A protein surface that mixes acidic side chains with exposed hydrophobic ones poses a double problem: a binder has to cover the greasy parts without stripping water from charges it cannot pair. The site considered here, on a DUF1828 domain-containing protein from Lactobacillales, was such a surface, and the binder was an antibody Fv. Every structure and binding outcome below was predicted by computer, and none was measured.

The target sequence: MNIEVIQTDALDELNDMMAFWYLPDEKIISDDGWTYHEVYEETPQTEELAIRCCERFFCEFYQAEKEFIYRLKDNEDKETGITRLIQAITMFNTLYFK

The starting Fv: VH: QVQLVQSGAEVKKPGASVKVSCKAFGYDITLSKMHWVRQAPGQGLEWVGWINPRKGKTNYAQKFQGRVTMTRDTSISTAYMELSRLRSDDTAVYYCARRVFVFSALDIWGQGTMVTVSS VL: DIQMTQSPSSVSASVGDRVTIACRASESISNLLNWYQQRPGKAPQLLIYAADALDSGVPSRFSGSGSGTDFTLTINSLQPEDFATYYCQQGTNETWTFGGGTKLEIK

Structure prediction before any mutation:
């Protein structure tokens, strides 16, 4: 299975640069759960917040792995998906970590 | 070629500890979670837990909480599983396996390490 | 924890036969069901992921289907090298579970 690591200049809530994992054959981009791993307590309310943040930017919160993911449409540039994931993760971090 | 190579078979007495190593070749172990799965003789597969080698976060099956410790040394591309207070029913082949995130699947497996616990 | 129930526990078949193995989850797992083949004395190998996607190098005689709680693995035109034990697996949420396995014996 092919996996590509994408380093970005976007900062998370700890001022670490965000990285993403891209599966080109499956057309999926994921944060590998790095965002959700940082929550203080995993609750249904925290999970619902992640879901809503993802939906606002056409992302998905993959509940099985607690991952922020984006599913590329046919012929969609992967940079679009990365931008939407950064927006969803930034919104979640802002609302959760205040 | 991508492969996982594990340390050799171990024979232990009850109450001892064992530490199994899993060395990755052909990929950067920080790119994927590493799972440990065991199989007692004649039995099915049992999930032990995973480690994220990048930051060292772990998640253990409840059955092994307090007895298992998973670690890694990224400088030598190696993951470890240590199981303490061994019992005879810990006799099994222990596998390391690479997770493919998103699908929750294990796409590359080590050859297995037989751990025998006998008095 | 999500229980995975495989059936049958063993099956005996001839080369060229069609074999179907069932796996049922105790609650819906969408399509997040994977199949592994384990030949005697060997490590398991990923066969099918996401219910129906063949891993690289897996022969087209293997197929998977299902979603929700009920899944099947089908082997068309059984070959001698298909003598193995087959496991289904789910990894939803924090707990990973395997089915009990189905041992396929070639007559």
């Amino acid at each position: 299975m092919n996996i590509e690591v994408i380093q970005t200049d976007a900062l998370d809530e700890l001022n670490d640069m965000m990285a993403f994992w891209y599966l080109p054959d499956e057309k999926i981009i994921s944060d590998d759960g790095w965002t959700y791993h940082e929550v203080y307590e995993e609750t249904p309310q925290t999970e619902e917040l992640a879901i809503r943040c993802c939906e606002r930017f056409f992302c998905e919160f993959y509940q099985a792995e607690k991952e922020f993911i984006y599913r590329l449409k046919d012929n969609e540039d992967k940079e679009t998906g990365i931008t939407r994931l950064i927006q969803a993760i930034t919104m979640f971090n802002t609302l959760y970590f205040k | 070629q991508v492969q996982l190579v594990q340390s050799g078979a171990e024979v232990k007495k009850p109450g001892a500890s064992v530490k199994v190593s899993c060395k990755a070749f052909g990929y950067d172990i920080t790119l994927s979670k590493m799972h440990w799965v065991r199989q007692a003789p004649g039995q099915g597969l049992e999930w032990v837990g995973w480690i994220n080698p990048r930051k060292g976060k772990t998640n253990y099956a409840q059955k092994f909480q307090g007895r298992v410790t998973m670690t890694r040394d990224t400088s030598i591309s190696t993951a470890y599983m240590e199981l303490s207070r061994l019992r005879s029913d810990d006799t099994a082949v222990y596998y390391c396996a690479r997770r493919v995130f998103v699908f929750s699947a294990l796409d590359i497996w080590g050859q297995g390490t037989m751990v025998t616990v006998s008095s | 924890d999500i229980q995975m129930t495989q059936s049958p526990s063993s099956v005996s078949a001839s080369v060229g036969d069609r074999v179907t193995i069932a796996c049922r989850a105790s609650e819906s797992i969408s399509n997040l069901l994977n199949w592994y083949q384990q030949r005697p004395g060997k490590a398991p190998q990923l066969l099918i992921y996401a219910a129906d996607a063949l891993d690289s190098g897996v022969p087209s005689r293997f197929s998977g289907s299902g979603s929700g709680t009920d899944f099947t693995l089908t082997i068309n035109s059984l070959q001698p090298e298909d003598f193995a034990t087959y496991y289904c697996q789910q990894g939803t949420n924090e707990t990973w579970t395997f089915g009990g396995g189905t041992k396929l014996e070639i007559k």

Binder residues carry HC or LC for the heavy or light chain, numbered sequentially along each, and residues without a prefix belong to the target. Each round made one or more swaps in the current lead, the best design up to that point.

Round 1 tried HC F101→P in CDR-H3, where the phenylalanine lay against I3, W21, L23 and S30. Predicted binding after the swap was far better than that of the starting design, and the variant became the current lead. Proline touched W21 and D32, and LC S56 gained a hydrogen bond to the M1 backbone, although HC K57 lost its bond to H37. The small, rigid ring probably relieved crowding or favored a loop shape that suited the site.

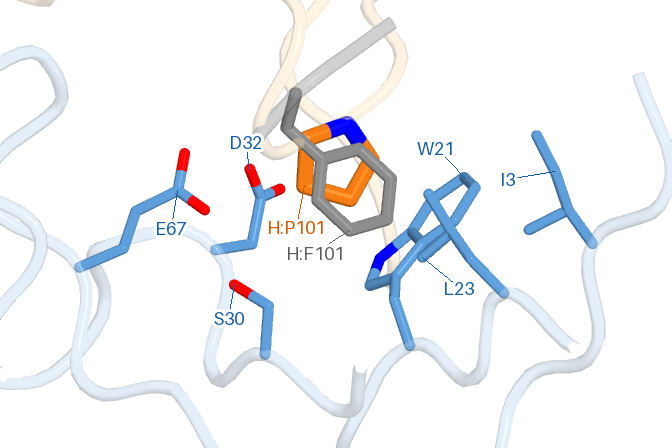
HC F101→P, with the old side chain in gray, the new one in orange, and target residues including I3, W21, L23 and D32 in blue. The close-ups each come from a single predicted structure, whose polar contacts are dashed; the discussion ignores those that don't recur across predictions.

Round 2 combined HC R99→N + LC G91→I. The CDR-H3 arginine formed salt bridges with D32, E65 and E67, while the CDR-L3 glycine only grazed E65. The variant was expected to bind about as tightly as the current lead, which stayed. Asparagine hydrogen-bonded to D32, isoleucine rested against E65, and HC K33 gained a salt bridge to D32. These gains may have offset the lost arginine bridges.

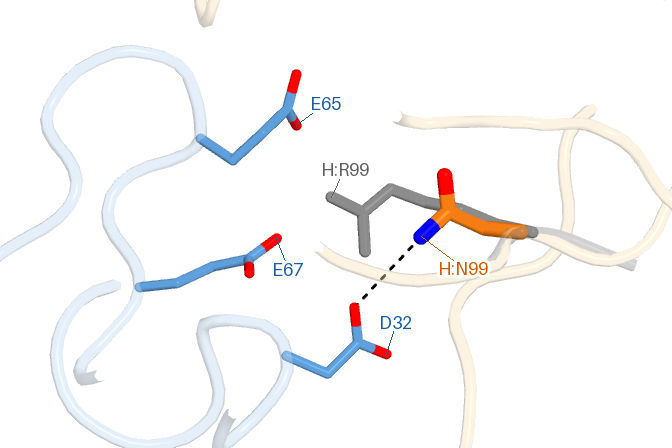
HC R99→N with target D32, E65 and E67.

Round 3 made HC L31→Y in CDR-H1, where leucine touched V5 and its backbone hydrogen-bonded to W21. The result was modelled as about as tight a binder as the current lead and was not kept. Tyrosine preserved those contacts, reached A19 and hydrogen-bonded to Q7. The larger ring apparently fitted along these strands, but its extra contacts brought no clear benefit.

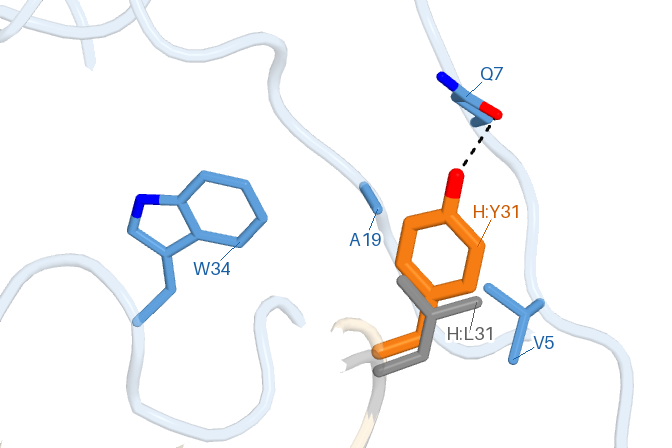
HC L31→Y with target V5, Q7, A19 and W34.

Round 4 tried HC P101→W, replacing the proline that sat against W21 and D32. This was likely a large setback, and it was discarded. The variant could not be placed reliably on the target, so no new contacts could be read. Since phenylalanine had also fared far worse than proline, the position seemed to disfavor bulky aromatics or to need proline's backbone constraint.

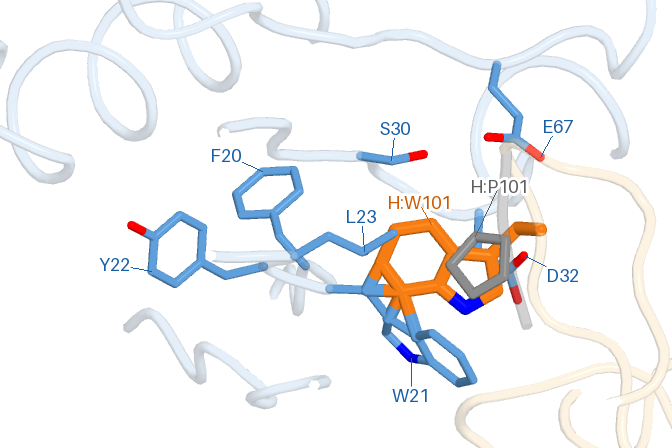
HC P101→W with target W21, L23, S30 and D32.

Round 5 combined HC L31→Y + LC N93→Y. The leucine contacted V5 and W21, and the CDR-L3 asparagine merely brushed E42, A64, E65 and K66. Computed binding was better than that of the current lead, and both swaps were carried forward. HC Y31 again reached Q7 and A19. LC Y93 lay across H37, E65 and K66, hydrogen-bonding to E42 and, through its backbone, to E65. Because HC L31→Y alone had changed little, the gain probably came from LC Y93 filling a loosely occupied spot, though the two might have cooperated.

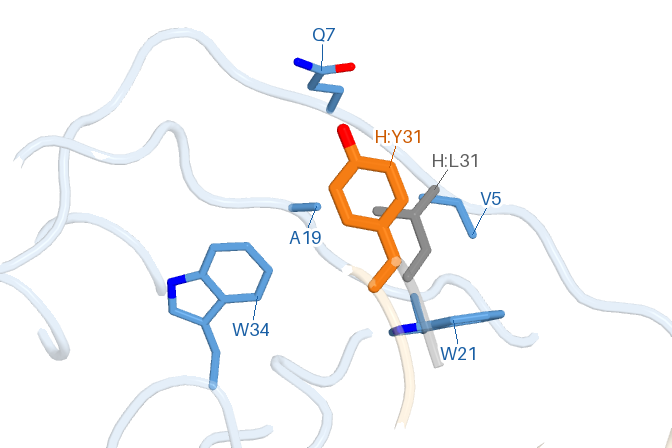
HC L31→Y with target V5, Q7, A19, W21 and W34.

Round 6 made HC K55→R in CDR-H2, where lysine paired with E13 and leaned on L14 and E38. The variant was expected to bind just about as tightly as the current lead, so lysine stayed. Arginine kept those contacts and added a salt bridge to D12. Either cation seemed sufficient, perhaps because an extra surface ion pair gains little in competition with water.

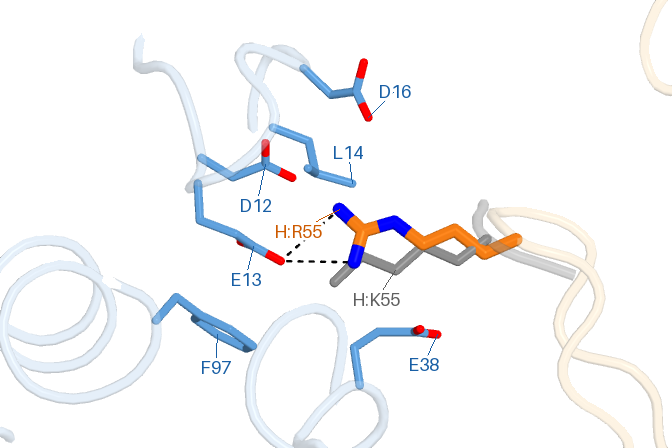
HC K55→R with target D12, E13, L14 and E38.

Round 7 combined HC Y31→F + HC S104→D. The tyrosine touched V5, A19, W21 and W34 and hydrogen-bonded to Q7, while the CDR-H3 serine hydrogen-bonded to E65. The result was predicted to be a looser binder than the current lead and was dropped. Phenylalanine lost the Q7 bond and the W34 contact, and aspartate put a negative charge beside E65 and E67. Either lost contacts or repulsion could have been responsible, and this round alone could not separate them.

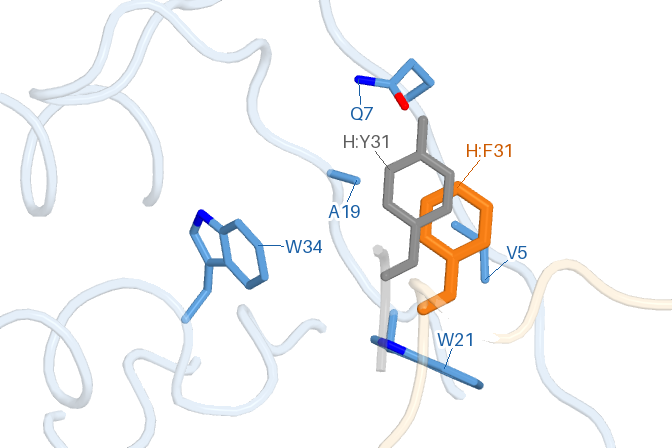
HC Y31→F with target V5, Q7, A19, W21 and W34.

Round 8 made HC Y31→F alone, removing the hydroxyl that bonded to Q7. This was likely a wash, and tyrosine stayed. Phenylalanine lay against V5, Q7 and A19 and kept the backbone bond to W21. The hydroxyl thus appeared dispensable, which pointed to HC S104→D and its charge repulsion as the cause of the previous loss.

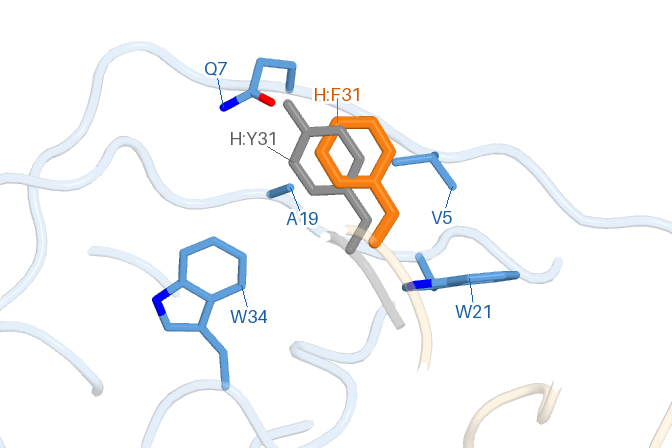
HC Y31→F beside target V5, Q7, A19, W21 and W34.

Round 9 tried HC F103→G in CDR-H3, where the ring covered M1, L23 and E26. Predicted binding was far worse than that of the current lead, and the swap was rejected. Glycine made only a glancing contact with E65, and in CDR-H2, HC N52 and HC R54 lost polar contacts. Removing the ring probably cost hydrophobic burial and may also have loosened the loop.

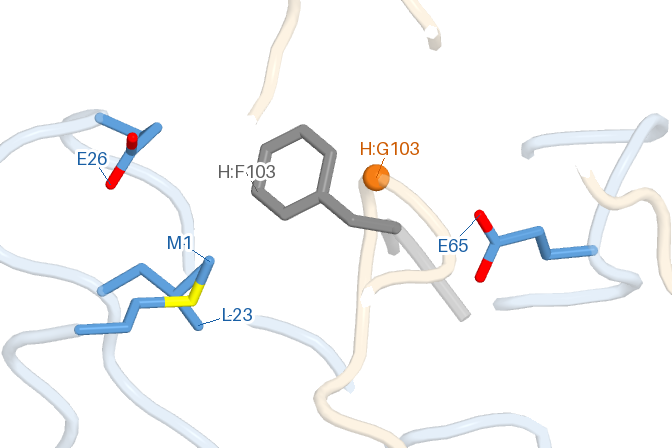
HC F103→G with target M1, L23, E26 and E65.

Round 10 made HC R54→E in CDR-H2. The arginine formed a salt bridge with D12, lay against W34 and hydrogen-bonded to the W34 backbone. The variant was expected to bind more weakly than the current lead and was set aside. Glutamate still touched W34 but lost both polar interactions and sat near D16. The reversed charge presumably suited this acidic patch poorly.

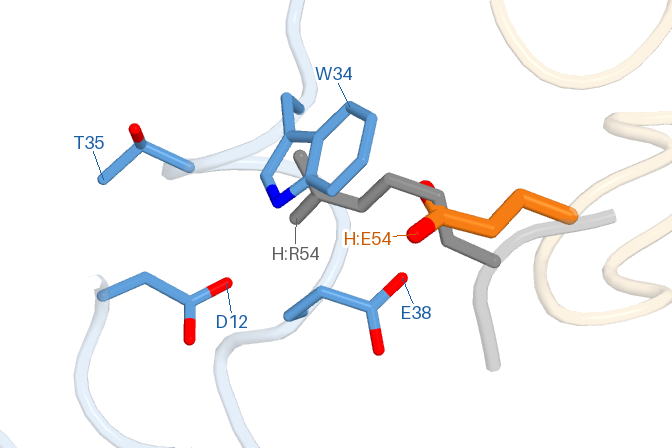
HC R54→E with target D12, W34, T35 and E38.

Round 11 tried LC Y93→F, at the tyrosine that covered H37, E65 and K66 and hydrogen-bonded to E42. The result was modelled as a looser binder than the current lead, so tyrosine stayed. Phenylalanine kept the ring contacts but lost the E42 bond and the backbone bond to E65. Unlike the hydroxyl of HC Y31, this one seemed to matter, perhaps because its partner was a charged carboxylate.

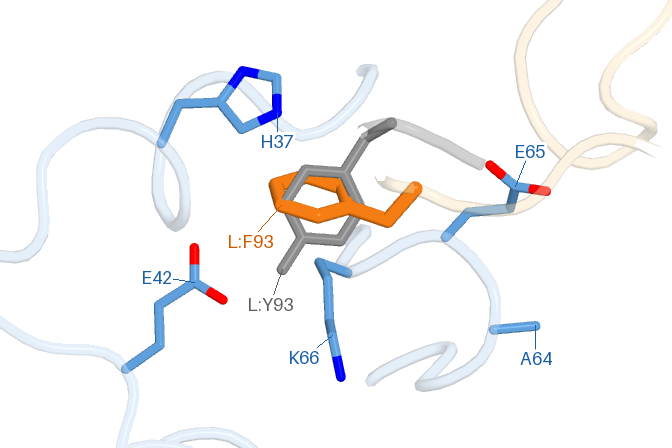
LC Y93→F with target H37, E42, E65 and K66.

Round 12 made HC R54→I, at the arginine that engaged D12 and W34. This was likely a setback, and it was not kept. Isoleucine rested on W34 but could supply neither the salt bridge nor the bond to the target backbone. Since a neutral residue also fell short, repulsion was probably not the whole explanation for the glutamate result.

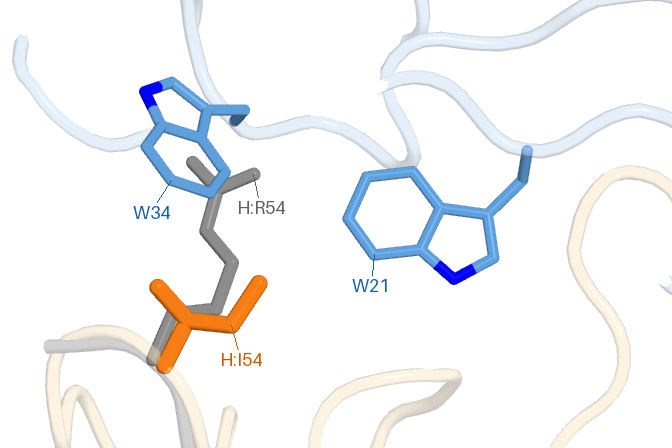
HC R54→I with target W21 and W34, the old binder laid onto the new pose.

Round 13 tried HC S32→G in CDR-H1, where serine sat against W21. Computed binding was better than that of the current lead, and the variant took its place. Glycine only skimmed W21 and D32, and neighboring HC Y31 no longer lay against W21. The contacts did not explain the gain, though glycine may have eased crowding or backbone strain.

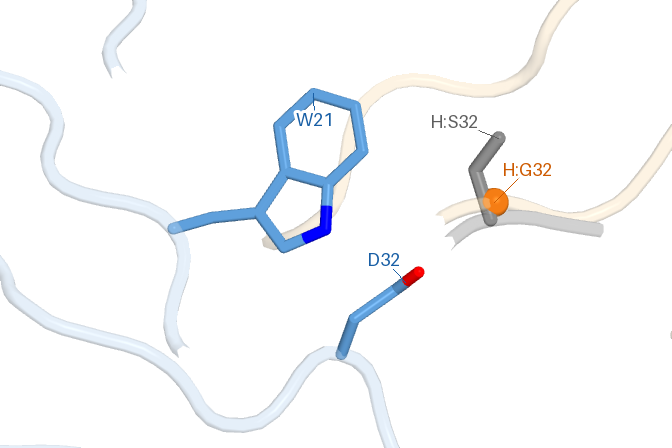
HC S32→G with target W21 and D32.

Round 14 made HC R99→Y, replacing the arginine that bridged D32, E65 and E67. The variant was expected to bind more weakly than the current lead and was dropped. Tyrosine touched D32 and hydrogen-bonded to E65 and E67, while HC R54 lost its salt bridges. A bulky neutral ring seemed a poor substitute in this acidic cluster. Charge may not have been the only factor, since asparagine had been tolerated alongside LC G91→I in an earlier lead.

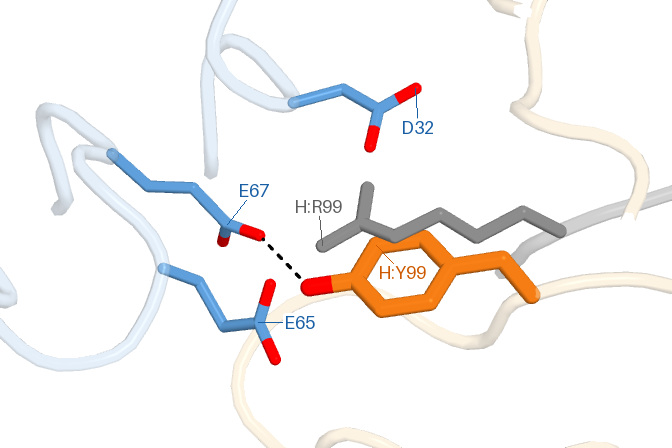
HC R99→Y with target D32, E65 and E67.

Round 15 tried HC R54→K. In the current lead, the arginine paired with D12 and E13, touched W34 and bonded to its backbone. The result was predicted to be about as tight a binder, and arginine stayed. Lysine reproduced all those interactions and also touched E38. Together with the glutamate and isoleucine results, this suggested that the position needed a long, positive hydrogen-bond donor.

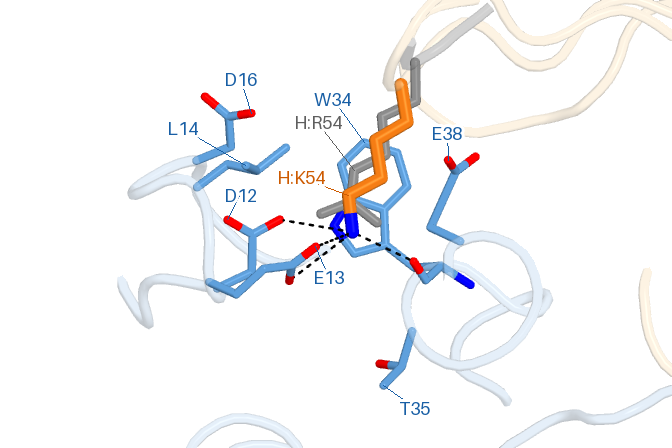
HC R54→K with target D12, E13, W34 and E38.

Round 16 made LC L32→Q in CDR-L1, where leucine scarcely reached Y62, A64 and E65. This was likely a wash, and the current lead stood. Glutamine hydrogen-bonded to Y62 and E65, but those bonds may only have replaced ones previously made to water.

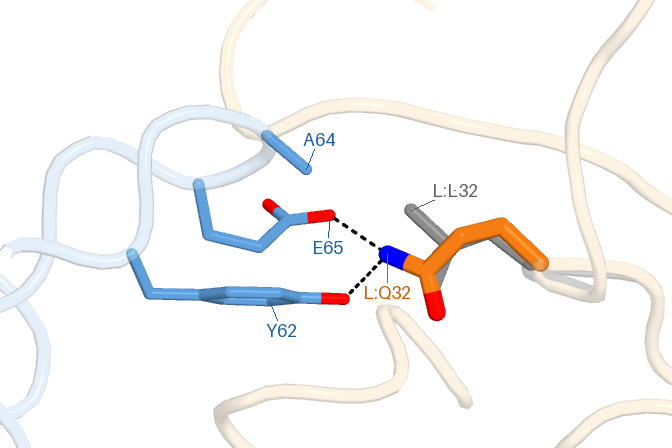
LC L32→Q with target Y62, A64 and E65.

The best design overall emerged in round 13. It carried HC L31→Y + HC S32→G + HC F101→P + LC N93→Y and was predicted to bind far better than the starting Fv.

Its sequence: VH: QVQLVQSGAEVKKPGASVKVSCKAFGYDITYGKMHWVRQAPGQGLEWVGWINPRKGKTNYAQKFQGRVTMTRDTSISTAYMELSRLRSDDTAVYYCARRVPVFSALDIWGQGTMVTVSS VL: DIQMTQSPSSVSASVGDRVTIACRASESISNLLNWYQQRPGKAPQLLIYAADALDSGVPSRFSGSGSGTDFTLTINSLQPEDFATYYCQQGTYETWTFGGGTKLEIK

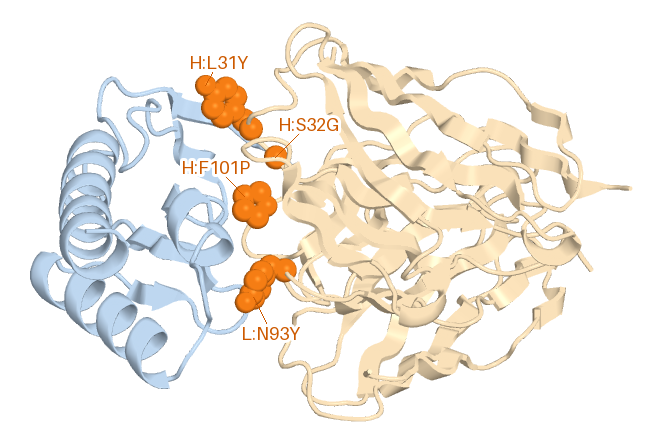
The final complex, with the target in pale blue, the binder in pale orange, and side chains that differ from the start as orange spheres.

Taken together, the predictions favored compact residues facing W21, namely proline at HC 101 and glycine at HC 32, with a phenylalanine at HC 103 to cover L23 and E26. They favored tyrosine at LC 93, for a ring against H37, E65 and K66 and a hydroxyl for E42. The acidic patches were best met by arginine or lysine at HC 54, and by arginine over tyrosine at HC 99. HC 31 accepted leucine or an aromatic ring, HC 55 either cation, and LC 32 leucine or glutamine, so added contacts there counted for little. The predictions disfavored large aromatics at HC 101, glycine at HC 103, removal of the LC Y93 hydroxyl, loss of the positive charge at HC 54 and, by inference, an acid at HC 104 beside E65 and E67.